The target was a cyclophilin-like domain-containing protein from Chitinophaga.

Target sequence: MSTVTIIAGIPCKPFDRQKAESGAPVISRNALRLVDFYFFNTHDDQPLYGQLQGDYCPRRYTETGKYFTDGSDSEYDLFIMPTTTTMYCSVYLEDGRFITGNTLYETREQAESDLVDGSWVGEVKFNI

Starting minibinder: MKESSSYILTRKEAEEALEKLKKKAKKSDNKEIVRKGNKILILIDDKLYVLRPIDEGGETYLLSIINKAPKR

Here is the predicted structure of the unmutated complex.
């Protein structure tokens, strides 16, 4: 279970390299979006290059998204914002009840291929 | 705290700076040069150099030199 930090009203998770590299949105403690980043492969205690939205110059960070190398908090520290993922299923009405198909699809088009007469595509939203 | 310096360069000055940084990188055991979009990122030992265009015509560049953050 991850620690949550509230930034501009948004419950954010600790920075994680793999999540960031997979496209998860990143925000600083002072509520600026990370608009560019790169992890250097050098032997360095601040291998992360990062550019915050609106900043003239980029900054360096530890591998865990911290600005200071001693673990002290900074307004520039980085966090993972929550992401909503949508999946799709078939839905139909039977005896006044909404019934879903058993398969969740990643695209609406895939779910459409599973439709029968009297059914339609429903959305299912997940927080990750 | 002063963790960075920036210099506005002409295209020619930027090309010269890049060549000097490439030569400096050849002398280091701990370096990486990366093109990321329209930027060139150059890490040599403990200093990060970022070179990027700042006008649409590519005649003016910003060179940023970023040191490690100081201790709290």
């Amino acid at each position: 279970m991850s620690t949550v930090t509230i930034i501009a009203g948004i419950p954010c998770k600790p920075f994680d390299r793999q999540k960031a590299e997979s496209g998860a949105p990143v925000i600083s403690r002072n509520a600026l979006r990370l608009v560019d980043f790169y992890f250097f492969n050098t032997h360095d205690d601040q291998p992360l290059y990062g550019q915050l939205q609106g900043d003239y110059c980029p900054r360096r960070y530890t591998e865990t998204g911290k600005y200071f190398t001693d673990g002290s908090d900074s307004e520039y520290d980085l966090f993972i914002m929550p992401t909503t993922t949508t999946m799709y299923c078939s839905v139909y009405l039977e005896d006044g009840r909404f019934i879903t198909g058993n398969t969740l699809y990643e695209t609406r088009e895939q779910a459409e291929s599973d439709l029968v007469d009297g059914s339609w595509v429903g959305e299912v939203k997940f927080n990750i | 705290m002063k963790e960075s310096s920036s210099y506005i360069l002409t295209r020619k000055e930027a090309e010269e700076a890049l060549e000097k940084l490439k030569k400096k990188a050849k002398k280091s055991d701990n370096k990486e040069i990366v093109r990321k979009g329209n930027k060139i990122l150059i890490l040599i030992d403990d200093k990060l150099y970022v070179l990027r265009p700042i006008d649409e015509g590519g005649e003016t560049y910003l060179l940023s030199i970023i040191n490690k953050a100081p201790k709290r």

Every structure and outcome here was computed by a model, and none was measured in the lab.

The first mutant was S6→E/N30→D/R52→I/L62→M. Binder N30 lay against target T42 and hydrogen-bonded to the H43 backbone, while S6 grazed target Y56, R52 bonded to its backbone and L62 leaned on it. The set was expected to reduce affinity, so the starting design stayed. Both hydrogen bonds disappeared, though M62 still met Y56. D30 may also have been unwelcome near the target's acidic D44.

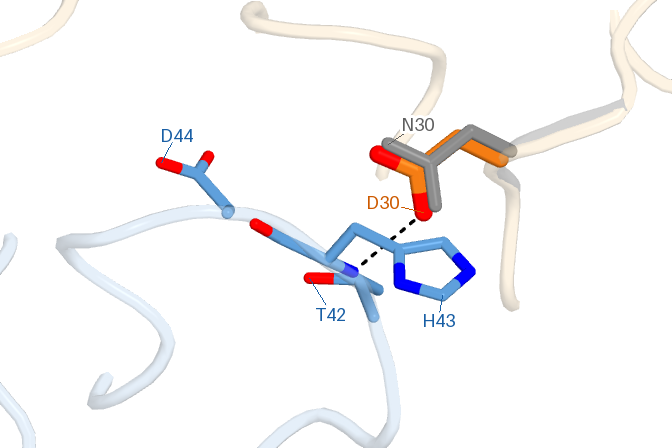
N30→D beside target T42, H43 and D44, with the old side chain gray, the new one orange and target residues blue. These views use one predicted model apiece and draw its polar contacts as dashes; a bond that most other predictions lack is treated as absent in the text.

In S4→V/K39→R/L41→M/L43→F, the outgoing leucines had covered target Y38, F40, T42 and Y49. K39 had formed a salt bridge with target D36, and S4 had brushed C57. This mutant was predicted to destabilize the complex severely. R39 turned to target Q51, and although F43 reached Y49, both M41 and binder V50 lost it. Crowding by the rigid ring may have disturbed the hydrophobic center.

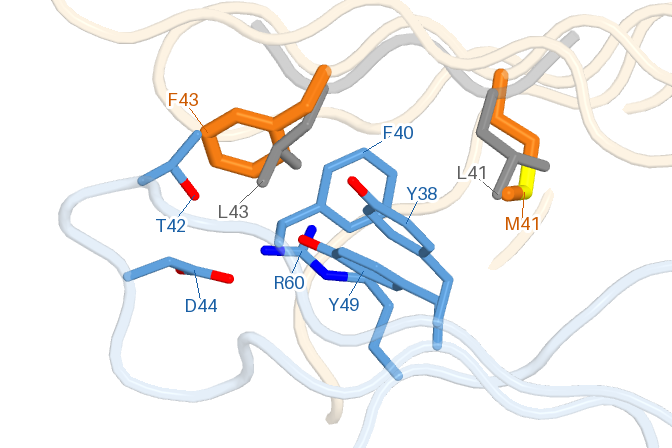
L43→F and L41→M among target Y38, F40, T42, D44, Y49 and R60.

R52→K alone replaced the arginine bonded to the target's Y56 backbone. Expected affinity hardly moved, and the substitution was not kept. The shorter lysine only skimmed target Q51, suggesting that the bond was dispensable.

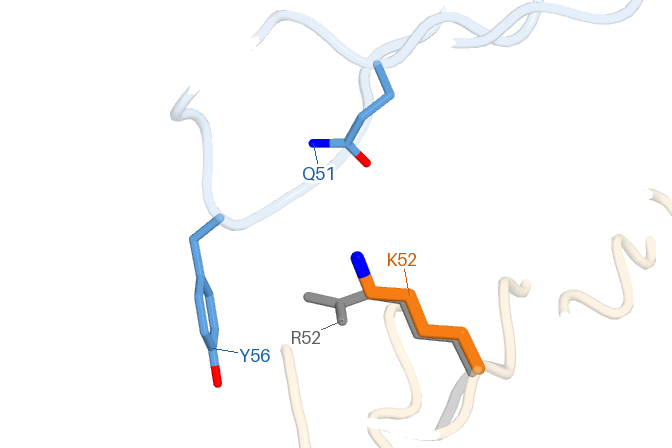
R52→K near target Q51 and Y56.

L62→R/S64→F changed neighbors on the binder's fifth strand, where L62 touched target Y56 and S64 scarcely reached C57 and P58. The pair was expected to enhance affinity and became the running best. F64 spread across Y56, C57 and P58, while R62 and binder S6 both hydrogen-bonded to Y56. A ring suits tyrosine and proline surfaces, so F64 probably filled space that serine had left empty, though it was not tested alone.

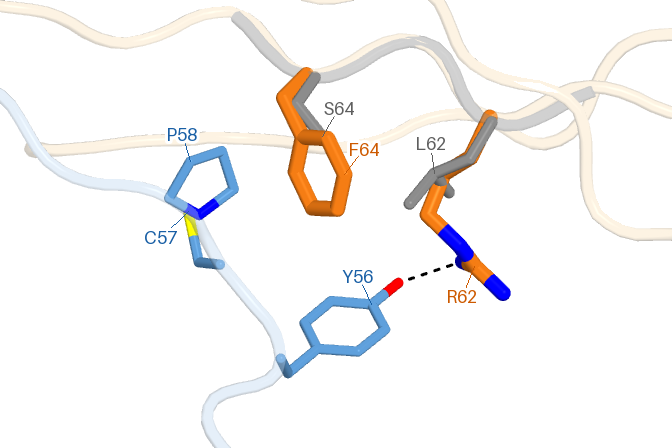
S64→F and L62→R against target Y56, C57 and P58.

K39→R/F64→W enlarged that ring and replaced the lysine paired with target D36. The prediction was a less stable complex. W64 touched the same residues as F64, but binder S6 and R52 lost their bonds to target Y56, and R39 left D36 for Y49 and Q51. Either larger side chain could have shifted the fit.

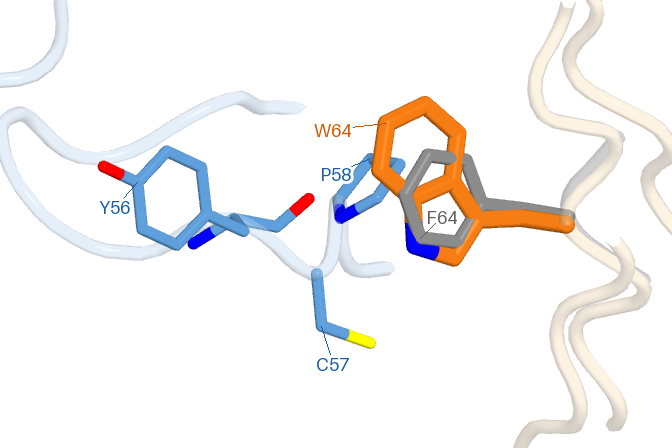
F64→W over target Y56, C57 and P58.

R62→E reversed the charge of a residue that rested on target Y56 and hydrogen-bonded to it. Predicted stability was much the same, and arginine stayed. Glutamate made both kinds of contact, so the sign of the charge seemed unimportant beside this neutral tyrosine.

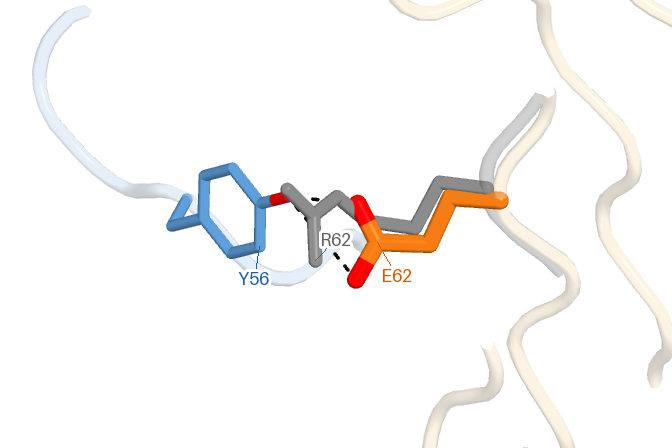
R62→E next to target Y56.

S6→T/E32→L/K39→R/A69→Q touched widely separated sites. Binder E32 had hydrogen-bonded to target Y38 and the N41 backbone, A69 had nestled against Y67 and F68, and S6 and K39 had engaged Y56 and D36. A large reduction in affinity was expected. The model could not place this binder reliably, so its contacts were unknown. Leucine cannot make E32's side-chain bonds, and glutamine might not fit in alanine's place, but these were only guesses.

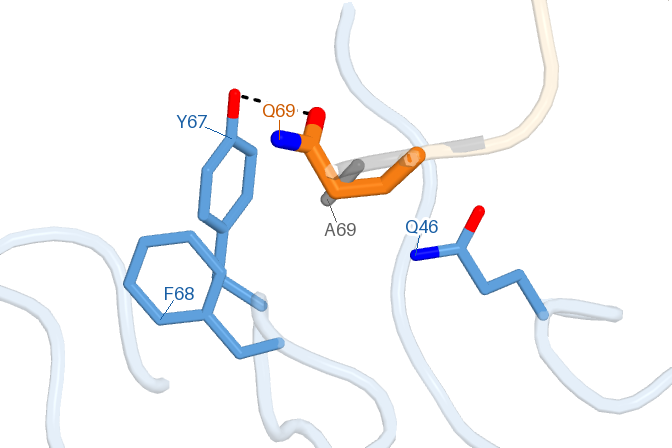
The site of A69→Q, with target Q46, Y67 and F68.

D45→F put a ring on a binder loop, where the aspartate had only fleeting contact with target D44. It left expected affinity essentially unchanged and was dropped. F45 merely grazed target D44 and R60, apparently too distant to bury much surface.

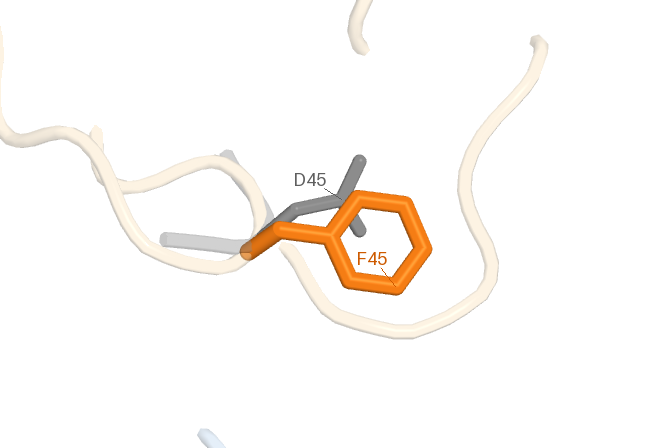
D45→F, with no target residue near enough to draw.

With S4→Y/K36→R, the outgoing serine had brushed target C57, while the lysine had paired with D36 and lain along Y38. The complex was predicted to be about as stable as the running best, which stood. Y4 reached target Y56 and C57, and R36 kept the salt bridge and added a bond to the F37 backbone. The contacts did not explain why no gain followed.

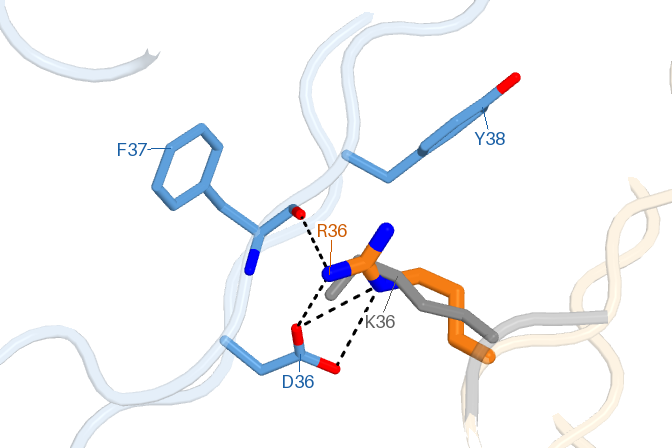
K36→R beside target D36, F37 and Y38.

K39→V removed the lysine that bridged to target D36. No real change in affinity was expected, and K39 was retained. Valine made no lasting contact, so the bridge probably contributed little, perhaps because binder K36 also paired with D36. Its loss alone was therefore unlikely to explain the earlier R39 mutants.

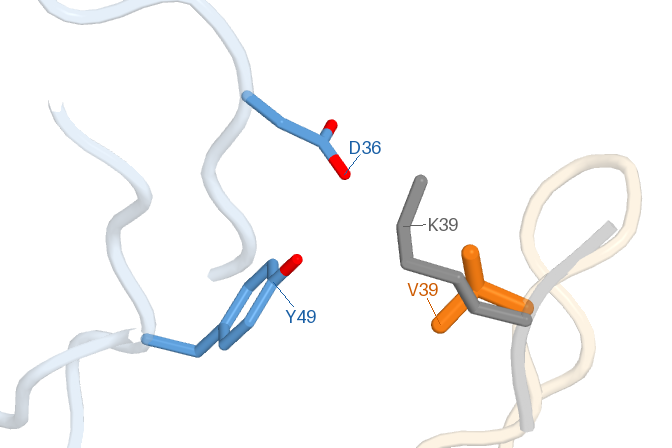
K39→V near target D36 and Y49.

E32→Y/F64→V replaced the glutamate that engaged target Y38, F40 and N41, along with the ring covering Y56, C57 and P58. Together they were predicted to destabilize the complex greatly. Y32 kept the N41 bond but lost Y38, V64 fell short of Y56, and binder N30 let go of target H43. Weakening separate patches at once plausibly explained the size of the drop.

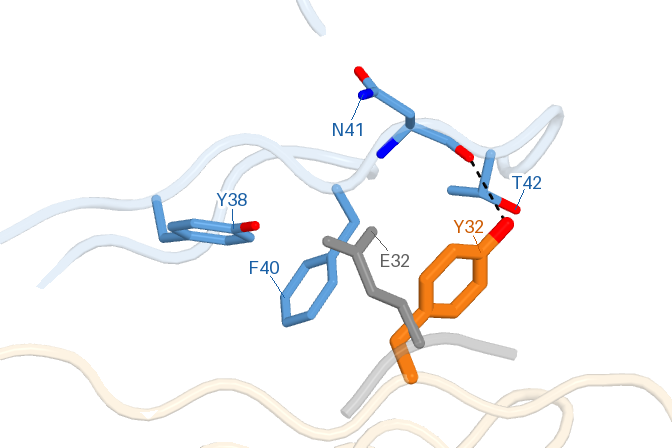
E32→Y among target Y38, F40, N41 and T42.

Next came S6→F/L43→S/D46→P/K68→T. Binder S6 had bonded to target Y56, L43 had covered F40 and T42, D46 had bonded through its backbone to R60, and K68 had engaged target D45 and Q46. Affinity was expected to fall. P46 preserved the backbone bond and F6 leaned on Y56, but T68 lost the salt bridge. S43 bonded to T42 yet offered F40 much less nonpolar surface, a plausible cost.

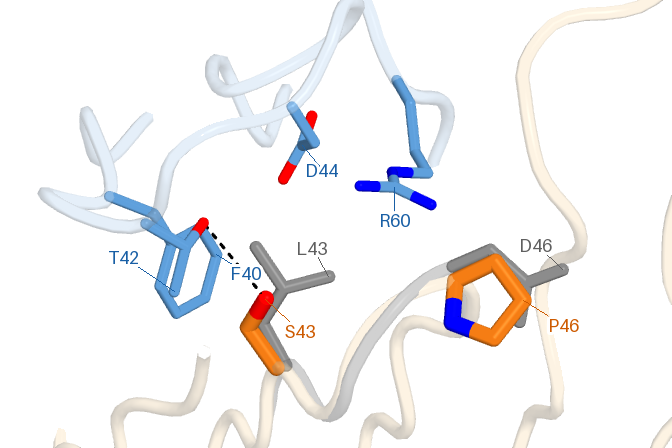
L43→S and D46→P near target F40, T42, D44 and R60.

L43→M alone revisited the leucine over target F40 and T42. It was predicted to stabilize the complex and was carried forward. Methionine kept those contacts and extended to target D44 and R60, while binder N30 and the D46 backbone gained bonds to D44. A long, flexible, unbranched side chain seemed to follow this surface better than leucine, without phenylalanine's bulk or serine's polarity.

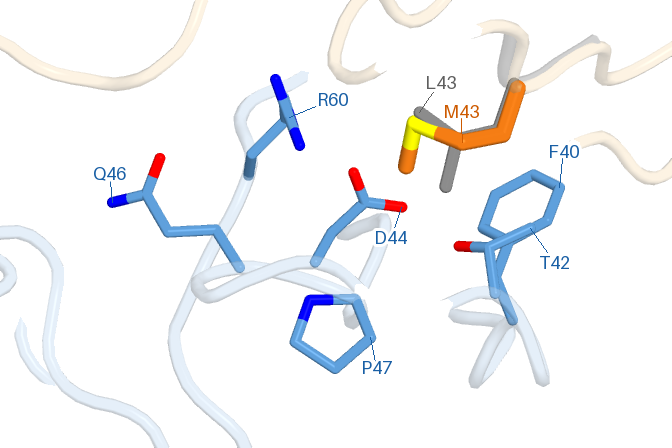
L43→M among target F40, T42, D44, Q46, P47 and R60.

R62→M exchanged the arginine bonded to target Y56 for a nonpolar chain. Predicted stability held level, and the running best stood. M62 still leaned on Y56 without the hydrogen bond, hinting that F64 had supplied much of the earlier gain.

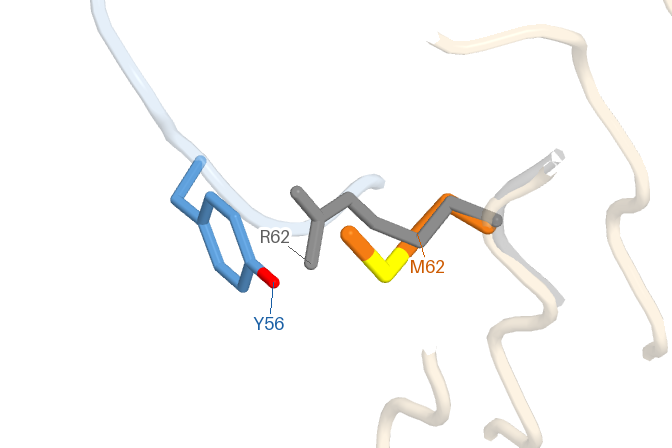
R62→M against target Y56.

S6→V replaced a serine that touched target Y56 and hydrogen-bonded to it. This was expected to be neutral for affinity and was not adopted. Valine kept only the nonpolar contact, so this bond too appeared optional.

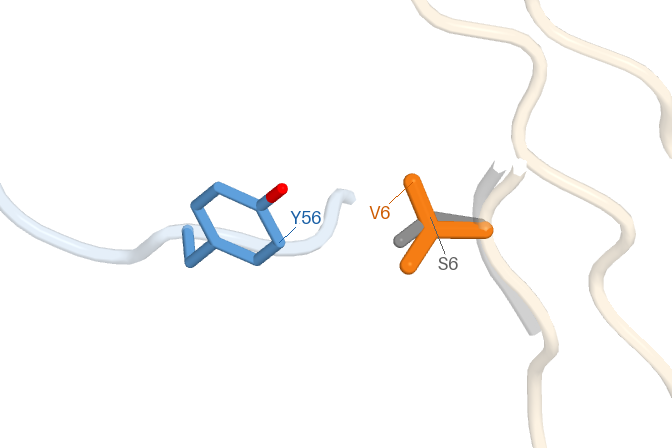
S6→V beside target Y56.

In L9→K/K36→H/K47→R/K68→Q, the outgoing L9 had no persistent target contact and K47 just reached target R60. K36 and K68 had formed salt bridges with target D36 and D45. The combination was expected to enhance affinity and became the running best. H36 hydrogen-bonded to D36 and the F37 backbone while lying against Y38, and Q68 kept contact with target Q46 and T69. K9 and R47 added no contacts. Histidine's compact polar ring may have suited its site, but R36 had also reached F37, and no substitution could be credited separately.

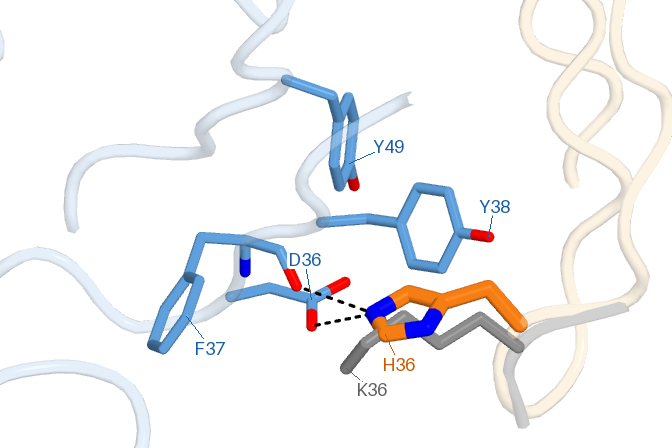
K36→H among target D36, F37, Y38 and Y49.

N67→D/K71→S altered the binder's tail, where N67 skimmed target Q46 and R60, and K71 skimmed T69. Predicted stability stayed about the same, and neither was kept. Both replacements made only glancing contacts, with no salt bridge from D67 to R60, as might be expected of peripheral positions.

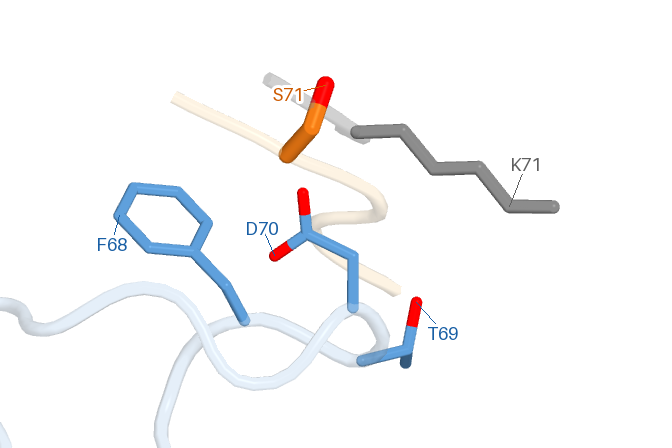
K71→S near target F68, T69 and D70.

R52→K/R62→E combined earlier substitutions. R52 now bonded to target Q51 as well as the Y56 backbone, and R62 still engaged Y56. The pair made no appreciable difference to expected affinity and was set aside. K52 gave up its predecessor's bonds while E62 held on to Y56, consistent with both positions being tolerant.

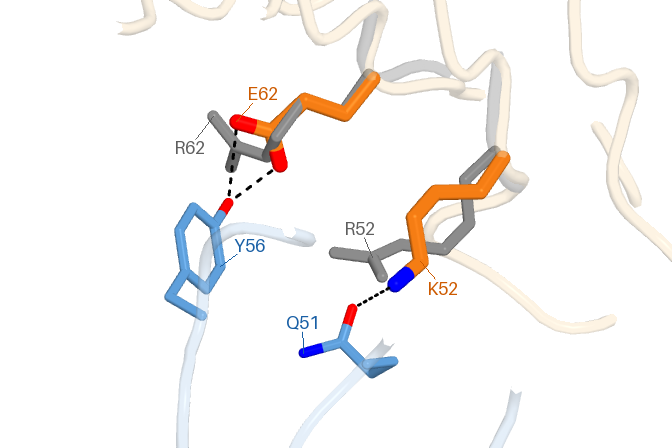
R52→K and R62→E near target Q51 and Y56.

The best design overall thus carried L9→K/K36→H/L43→M/K47→R/L62→R/S64→F/K68→Q. It had a confidently modelled interface and was predicted to form a far more stable complex than the starting design.

Final minibinder: MKESSSYIKTRKEAEEALEKLKKKAKKSDNKEIVRHGNKILIMIDDRLYVLRPIDEGGETYRLFIINQAPKR

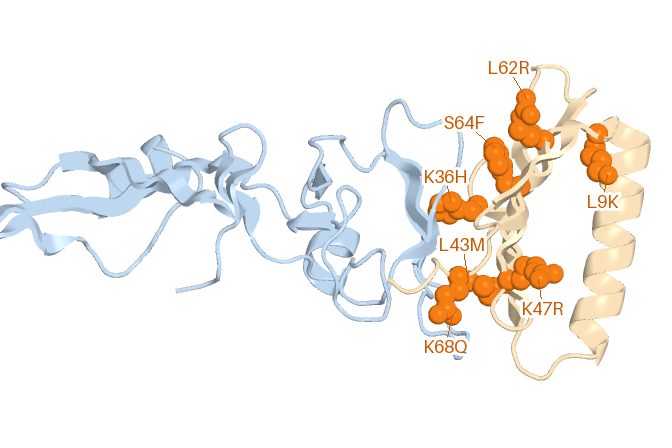
The final complex, with the target pale blue, the binder pale orange and side chains that differ from the start as orange spheres.

The predictions favored a binder that covered the target's aromatic surface with well-sized nonpolar side chains. Binder V34, L41, L48 and V50 lay across target Y38, F40, Y49 and P58, and methionine at 43, the only gain traced to a single substitution, extended that cover toward D44 and R60. Phenylalanine was favored at 64, over target Y56, C57 and P58. Around the edge, the best design used N30 and E32 for hydrogen bonds, histidine at 36 against target D36 and Y38, and a small A69 beside Y67.

Binder positions 6, 52 and 62 tolerated some variation, and neither the salt bridge from 39 nor extra bulk at 4 or 45 appeared to matter much. The predictions disfavored mutants that replaced E32, put arginine at 39, phenylalanine or serine at 43, or tryptophan or valine at 64, although each of these came only alongside other substitutions.